Designing a nanobody against a helical Hpt domain

A surface that mixes carboxylates with exposed hydrocarbon poses a double problem: a binder must cover the nonpolar side chains without leaving the neighboring charges short of water or partners. The helical site considered here, on an Hpt domain protein from Pirellulaceae, set aspartates and glutamates among leucines, isoleucines and methionines.

Target sequence: MNETQKARFSEALSRLAGDEEMLLILADIAIEDLPPMVVHLSEQLADDELTSAAATAHAMKGLLSSFETGTPTSELQALINAARSGNTSEAQALYTKTKPAIEQLLAEIETLVQNNQPS

Starting nanobody (VHH) sequence: QLQLVESGGGLVQAGGSLRLSCTASGSVRIMGWFRQGPGKEREFVASINWGGDRTYYVDSVKGRFTISRDNAKNTLYLQMNSLKSEDTAVYYCAAFERIGYQIYVHWGKGTRVTVSS

Co-folded model of the target and the binder:
Amino acid sequence: MNETQKARFSEALSRLAGDEEMLLILADIAIEDLPPMVVHLSEQLADDELTSAAATAHAMKGLLSSFETGTPTSELQALINAARSGNTSEAQALYTKTKPAIEQLLAEIETLVQNNQPS
Amino acid sequence: QLQLVESGGGLVQAGGSLRLSCTASGSVRIMGWFRQGPGKEREFVASINWGGDRTYYVDSVKGRFTISRDNAKNTLYLQMNSLKSEDTAVYYCAAFERIGYQIYVHWGKGTRVTVSS
Repeated sequence: MNETQKARFSEALSRLAGDEEMLLILADIAIEDLPPMVVHLSEQLADDELTSAAATAHAMKGLLSSFETGTPTSELQALINAARSGNTSEAQALYTKTKPAIEQLLAEIETLVQNNQPS
Repeated sequence: QLQLVESGGGLVQAGGSLRLSCTASGSVRIMGWFRQGPGKEREFVASINWGGDRTYYVDSVKGRFTISRDNAKNTLYLQMNSLKSEDTAVYYCAAFERIGYQIYVHWGKGTRVTVSS
């Protein structure tokens, strides 16, 4: 990992005792699994499938927490709570607000994988 | 339960080569090799995704070791060239699986590699 990436993910690396290769393995999983989850969560909320939406948001939060435990990852908890409480309109509003930052974090994780592949 | 069975370990002279294999009982997206030397903690060696287009290596083995897989056989390989005495370890096959929000690591029983000078 380059110095900019180490600085951006310094807390995540600290939680892994500095294991850069483990963070890259987790990133590899995240870039495969997160994009469909981002789409599914939108669809589940639009279809009022709140049990599925809560499960998808919880899985997204778990995967993203390997890289960032604060914003935007932490904001998914309020979405999970709203979905579990039956509050579709609140869950939709929370996701609309948070989704762009989740997509930005995913793009950072994708760049991490792309820039650290051995040739 | 996913089963991982390693083979191909043995005694080899420094500068020599060895090929490790690991057969999985089912399909797994990300597989890798770890090793544990005498008196040391288990450490990462290499990993590979399903397509084989994303591979990672610990710096100490780059250019010497090559990870590959045959998905039709559910088999993972590690080609180890230019072996050094510090490569002496038990080598473990690992498979990474996401279930819900958690990532699980499945471990093989290991295969011993001894590099003599």

Every structure and every effect on binding was computed, and none was measured. Residues are numbered sequentially along each chain, not by an antibody scheme.

In the starting model, binder Ile30, Phe44, Phe96 and Ile103 covered a nonpolar patch around target Ile25 and Ile29, while binder Arg29, Arg54 and Arg98 paired with nearby acids. Each design introduced replacements into the parent sequence, meaning the best nanobody up to that point.

1. The first design put glutamine in place of Arg29, which formed a salt bridge with target Asp33, and aspartate in place of Gly100, which grazed target Ala59. Predicted binding was greatly reduced, and no reliable binding mode emerged. A more negative binder may have suited this acidic site poorly.

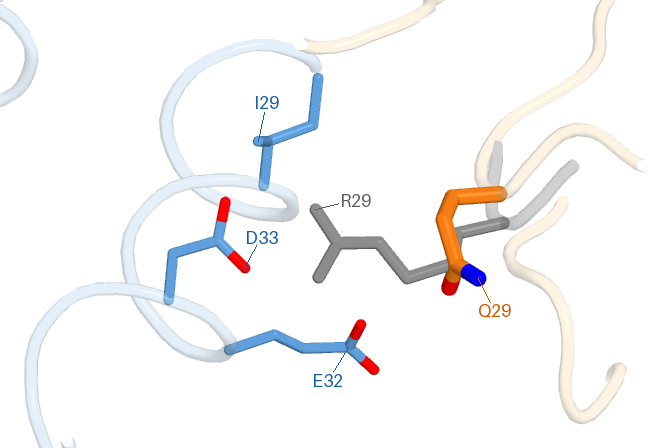
Glutamine (orange) in place of binder Arg29 (gray), with target Ile29, Glu32 and Asp33 (blue). Throughout, dashed lines are the polar contacts of just the one model drawn; the discussion ignores those that don't recur across predictions.

2. Arginine went in place of Asn49, which had no stable target contact, and glutamine in place of both Arg54 and Arg98, the partners of target Asp28 and Glu32 and of target Asp33, respectively. The calculation strongly disfavored this design and could not place it with confidence. Lost salt bridges were a plausible cause, although the three effects could not be separated.

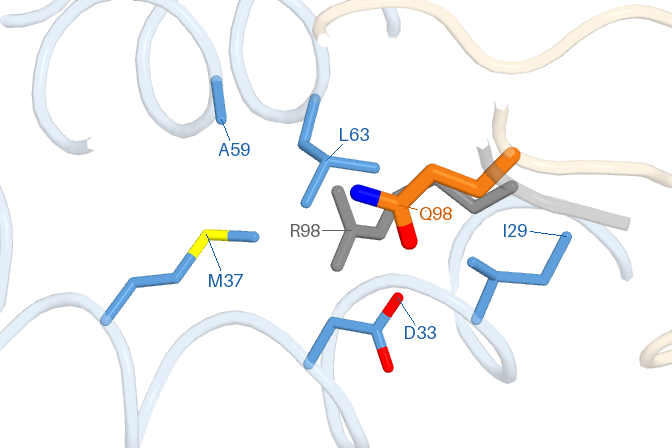
Glutamine in place of binder Arg98, with target Ile29, Asp33, Met37 and Leu63.

3. This design carried serine in place of Arg29, methionine in place of Asp53 and lysine in place of Arg54. The arginines had paired with target acids, while Asp53 had brushed target Gln117. Predicted binding fell sharply. No dependable complex was available to explain why, though disrupted charge pairing was again possible.

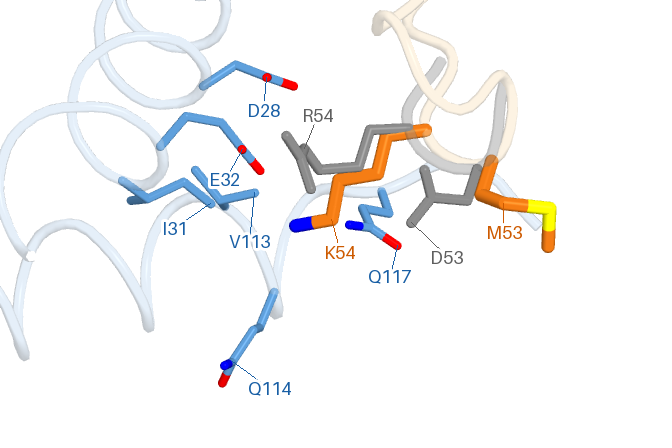
Lysine in place of binder Arg54 and methionine in place of Asp53, overlaid on the parent pose, with target Asp28, Glu32 and Gln117.

4. Glutamine in place of Arg29, a partner of target Asp33, was next tested alone. It was predicted to diminish binding greatly, and the orientation of the nanobody became uncertain. Glutamine can donate hydrogen bonds but has no charge, so this parent sequence probably depended on the ion pair. This replacement was enough to account for the result of design 1.

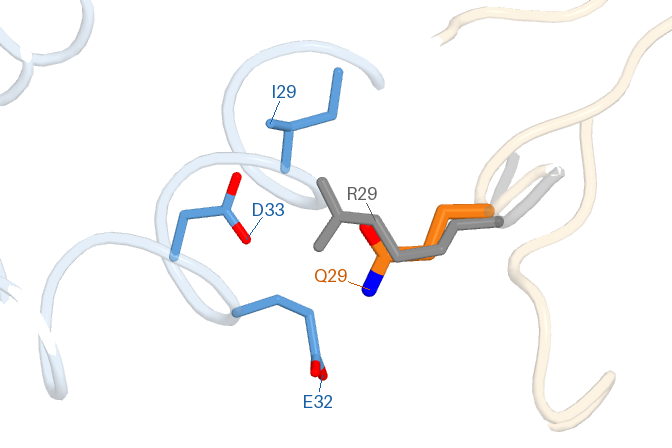
Glutamine in place of binder Arg29, overlaid on the parent pose, with target Ile29, Glu32 and Asp33.

5. Methionine was put in place of Tyr56, asparagine in place of Arg98 and alanine in place of Tyr101. The tyrosines had rested on target Leu24 and His58, respectively, and the arginine on target Ile29, Asp33 and Leu63. Predicted binding was reduced. Met56 reached target Leu24, Ile25 and Pro118, but Asn98 kept only target Leu63, and Ala101 scarcely reached the target. The lost salt bridge and packing probably outweighed the gains.

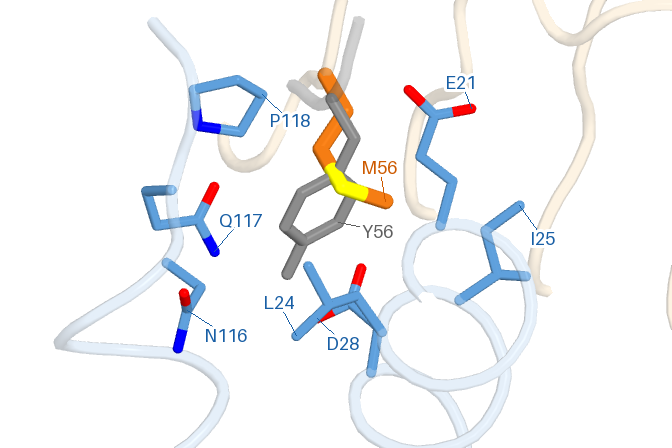
Methionine in place of binder Tyr56, with target Leu24, Ile25 and Pro118.

6. Arginine went in place of Trp50, which made no persistent contact with the target. Predicted binding was essentially unchanged. Arg50 found no steady partner either, and target Glu32 exchanged its salt bridge with binder Arg54 for one with binder Arg29. An unpaired extra charge apparently offered little, and the parent sequence was kept.

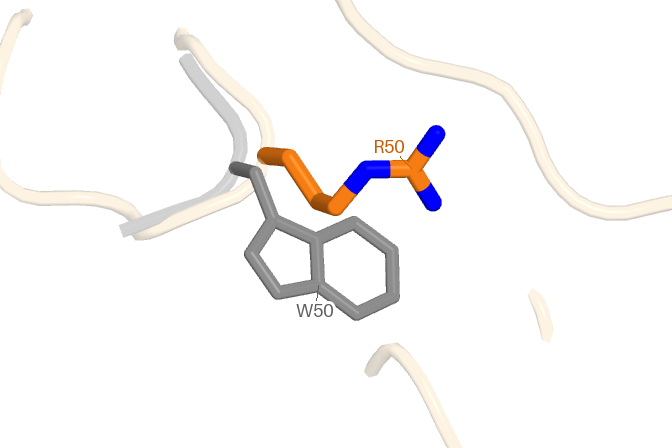
Arginine in place of binder Trp50, with no target residue near enough to draw.

7. With aspartate in place of Tyr101, a small acid succeeded the ring that lay against target His58. The calculation was about neutral, and the replacement was not retained. Asp101 still touched the histidine and added a hydrogen bond to it, suggesting that a short polar group could stand in for the ring.

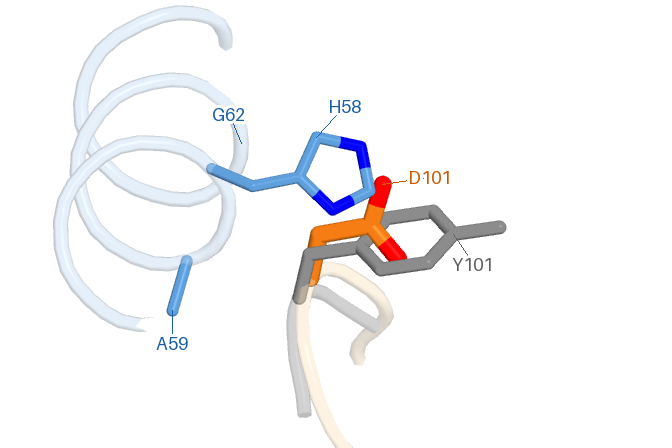
Aspartate in place of binder Tyr101, with target His58, Ala59 and Gly62.

8. The next design had methionine in place of Arg29, valine in place of Tyr56 and isoleucine in place of Arg98. Both arginines had paired with target Asp33, and the tyrosine had touched target Leu24. Predicted binding was much reduced, with no trustworthy pose. Nonpolar side chains cannot compensate a carboxylate for lost water, which may explain the result.

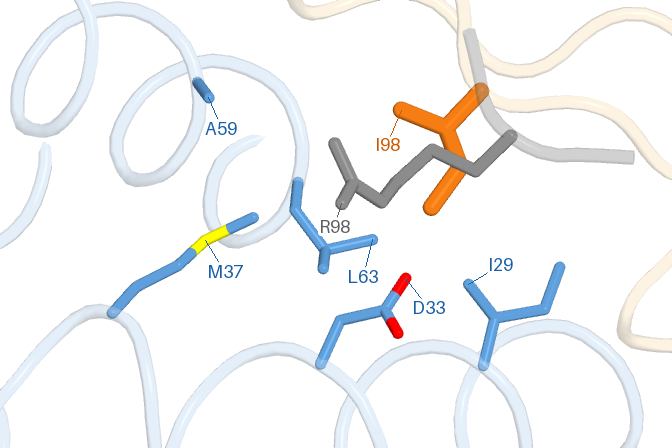
Isoleucine in place of binder Arg98, with target Ile29, Asp33, Met37 and Leu63.

9. Aspartate in place of Gly100, which lightly touched target Ala59, was examined by itself. Predicted binding stayed about the same, so the parent sequence stood. Asp100 made no lasting target contact, further evidence that the loss in design 1 came from position 29.

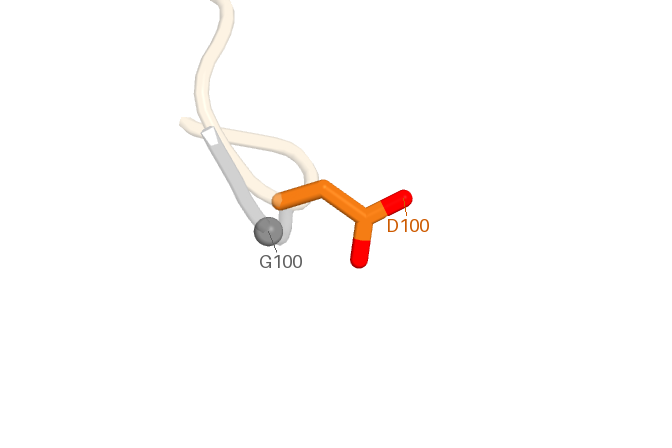
Aspartate in place of binder Gly100, with no target residue within drawing range.

10. Tyrosine in place of Arg29, threonine in place of Ser47 and leucine in place of Tyr101 altered the residues facing target Asp33, Ile25 and His58, respectively. The combination was heavily disfavored by the calculation and gave no convincing complex. Losing Arg29 may have sufficed, as in design 4, so little could be concluded about the other two replacements.

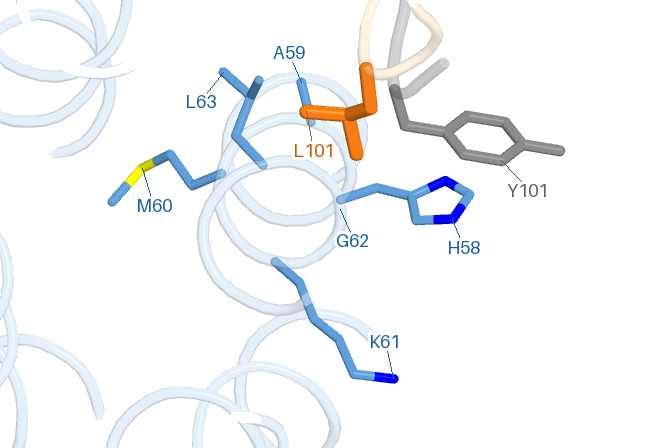
Leucine in place of binder Tyr101, overlaid on the parent pose, with target His58, Ala59 and Gly62.

11. Glutamine in place of Arg29, leucine in place of Tyr56 and asparagine in place of Tyr101 altered the residues facing target Asp33, Leu24 and His58, respectively. Predicted binding was improved, and this design became the parent sequence. Gln29 hydrogen-bonded to target Asp33, Leu56 lay against target Glu21 and Leu24, and Asn101 hydrogen-bonded to target His58. Since Gln29 alone had been strongly disfavored, one or both companions apparently allowed a fit in which a neutral hydrogen bond was enough.

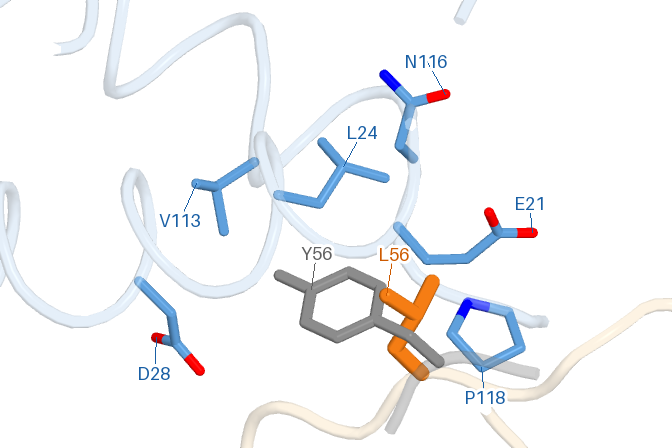
Leucine in place of binder Tyr56, with target Glu21, Leu24 and Asp28.

12. The new parent sequence received glutamine in place of Arg98 and leucine in place of Gly100. The arginine had paired with target Asp33 and touched target Met37 and Leu63, while the glycine had skimmed target Ala59. The pair was predicted to diminish binding severely, and no pose was reliable. Removing the remaining cationic partner of target Asp33 was a likely cause, though crowding by leucine could not be excluded.

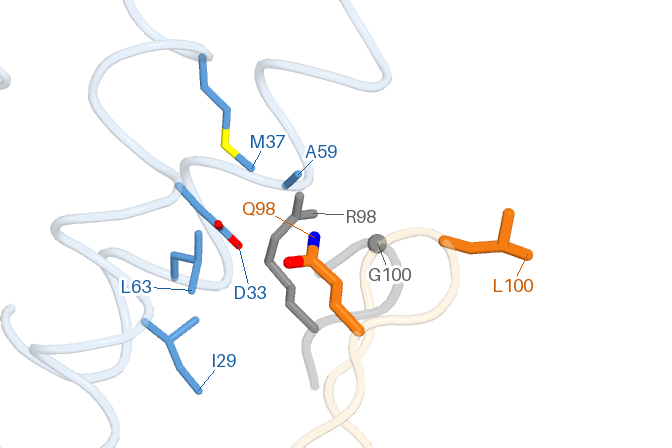
Glutamine in place of binder Arg98 and leucine in place of Gly100, overlaid on the parent pose, with target Asp33, Met37, Ala59 and Leu63.

13. Tyrosine returned in place of Leu56, which had contacted target Glu21 and Leu24. Predicted binding was reduced. The ring lay instead against target Asp28, Asn116, Gln117 and Pro118. This single reversal showed that leucine contributed in this background, probably because it fitted better beside target Leu24, and Leu56 was kept.

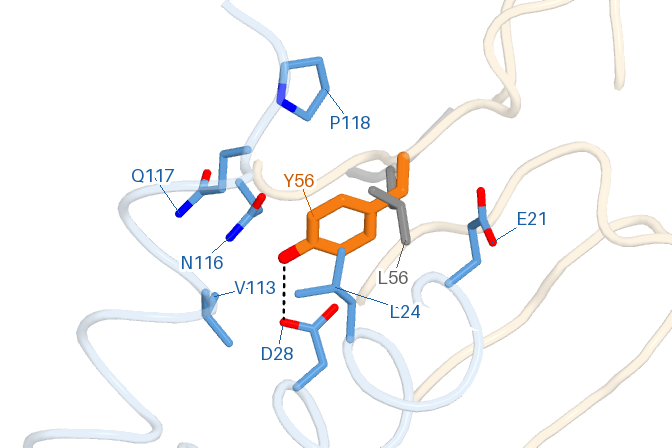
Tyrosine in place of binder Leu56, with target Glu21, Leu24, Asp28 and Gln117.

14. Phenylalanine went in place of Ser47, which touched target Ile25, and valine in place of Asn101, the hydrogen-bond partner of target His58. The calculation strongly disfavored the design and left its placement unresolved. A bulky ring may have crowded the interface, and a valine side chain cannot form hydrogen bonds, but neither effect was isolated.

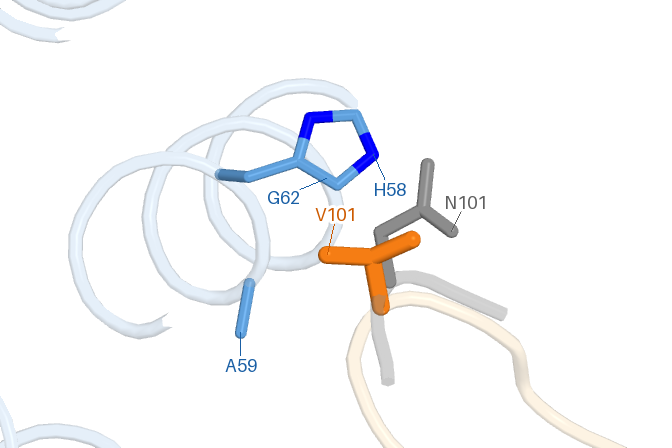
Valine in place of binder Asn101, overlaid on the parent pose, with target His58, Ala59 and Gly62.

15. This design combined lysine in place of Arg54, histidine in place of Phe96 and threonine in place of Asn101. The arginine had bridged target Asp28 and Glu32, the phenylalanine had covered target Met22 and Ile25, and the asparagine had met target His58. Predicted binding dropped steeply, without a credible pose. A polar ring on the nonpolar patch was one possible cause among three.

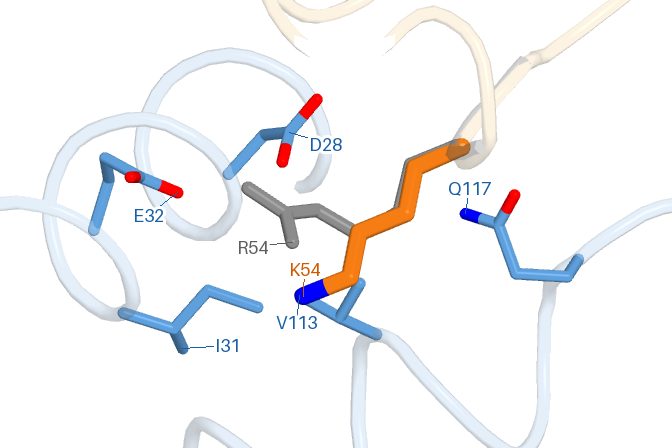
Lysine in place of binder Arg54, overlaid on the parent pose, with target Asp28, Ile31 and Glu32.

16. Arginine was put in place of Trp50, which still lacked a steady target contact. Predicted binding was greatly improved, and the replacement was carried forward. Arg50 formed a salt bridge with target Glu32, which also gained a hydrogen bond from binder Gln29, while binder Arg54 released that acid and touched target Val113. The same replacement had been neutral in design 6. The departure of binder Arg29 may have left the glutamate more available, although positions 56 and 101 also differed.

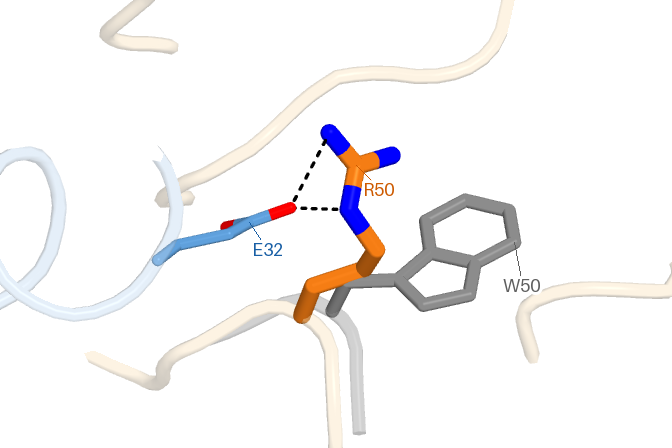
Arginine in place of binder Trp50, with target Glu32.

17. Histidine went in place of Arg54, which paired with target Asp28 and touched target Ile31, Val113 and Gln117, and glutamate in place of Val105, which had no regular partner. Together they were predicted to boost binding, and both entered the parent sequence. His54 hydrogen-bonded to target Asp28 and the backbone of target Val113, whereas Glu105 only grazed target Met22. With binder Arg50 serving target Glu32, a compact polar ring may have suited position 54, but the credit could not be divided.

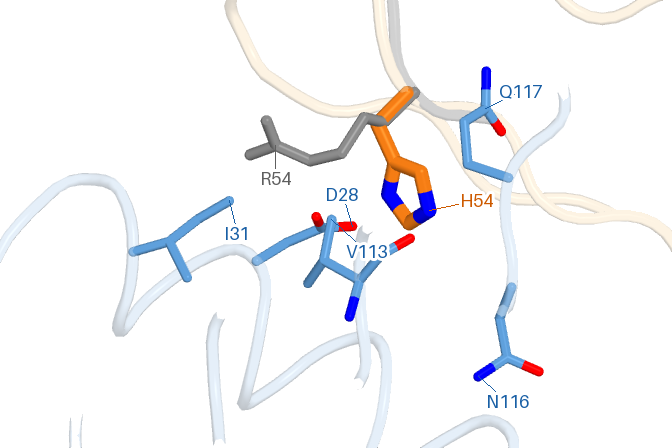
Histidine in place of binder Arg54, with target Asp28, Val113 and Gln117.

18. Lysine was introduced in place of Asn49, now resting on target Asp28, and phenylalanine in place of Arg98, still paired with target Asp33. Predicted binding was greatly reduced. Lys49 touched target Asp28 without forming a salt bridge, and Phe98 lay against target Met37, Ala59 and Leu63 but left Asp33. Nonpolar packing probably could not repay the lost ion pair, though the lysine may also have contributed.

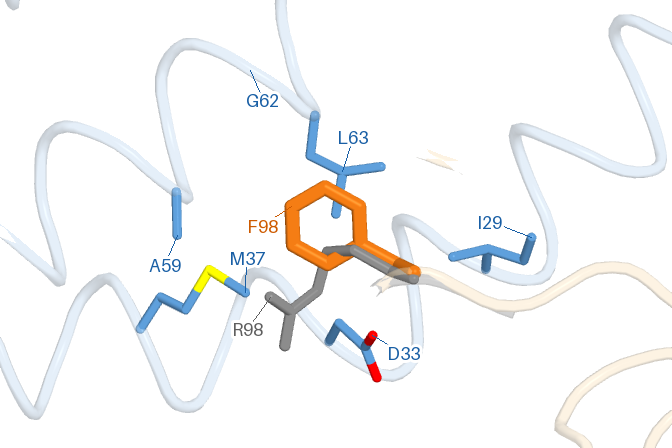
Phenylalanine in place of binder Arg98, with target Asp33, Met37, Ala59 and Leu63.

Design 17 was the best overall, with predicted binding greatly improved over the start. It carried Gln29, Arg50, His54, Leu56, Asn101 and Glu105, and its interface was modelled with confidence.

Final sequence: QLQLVESGGGLVQAGGSLRLSCTASGSVQIMGWFRQGPGKEREFVASINRGGDHTLYVDSVKGRFTISRDNAKNTLYLQMNSLKSEDTAVYYCAAFERIGNQIYEHWGKGTRVTVSS

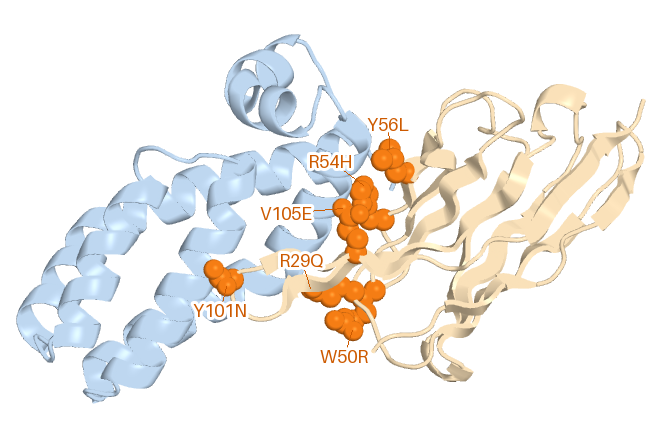
The final complex, with the target in pale blue, the binder in pale orange and the side chains that differ from the start as orange spheres.

The predictions favored a nonpolar center bordered by well-placed polar partners. Binder Ile30, Phe44, Phe96 and Ile103, with the small Ser47, covered the patch formed by target Met22, Ile25, Leu26 and Ile29, and leucine was preferred to tyrosine at binder position 56, beside target Leu24. Along the acidic border, the favored arrangement paired binder Arg50 with target Glu32 and binder Arg98 with target Asp33, while binder Gln29 hydrogen-bonded to both acids. Compact hydrogen-bonding side chains suited binder position 54, facing target Asp28, and position 101, facing target His58.

The calculation disfavored every design lacking binder Arg98, as well as those with a bulky ring at position 47 or a polar one at 96, although all of these carried other replacements too. It tolerated the loss of an interface arginine only where a hydrogen-bond donor took over and the surrounding residues suited the exchange, and it favored an added arginine only when that side chain reached a target carboxylate.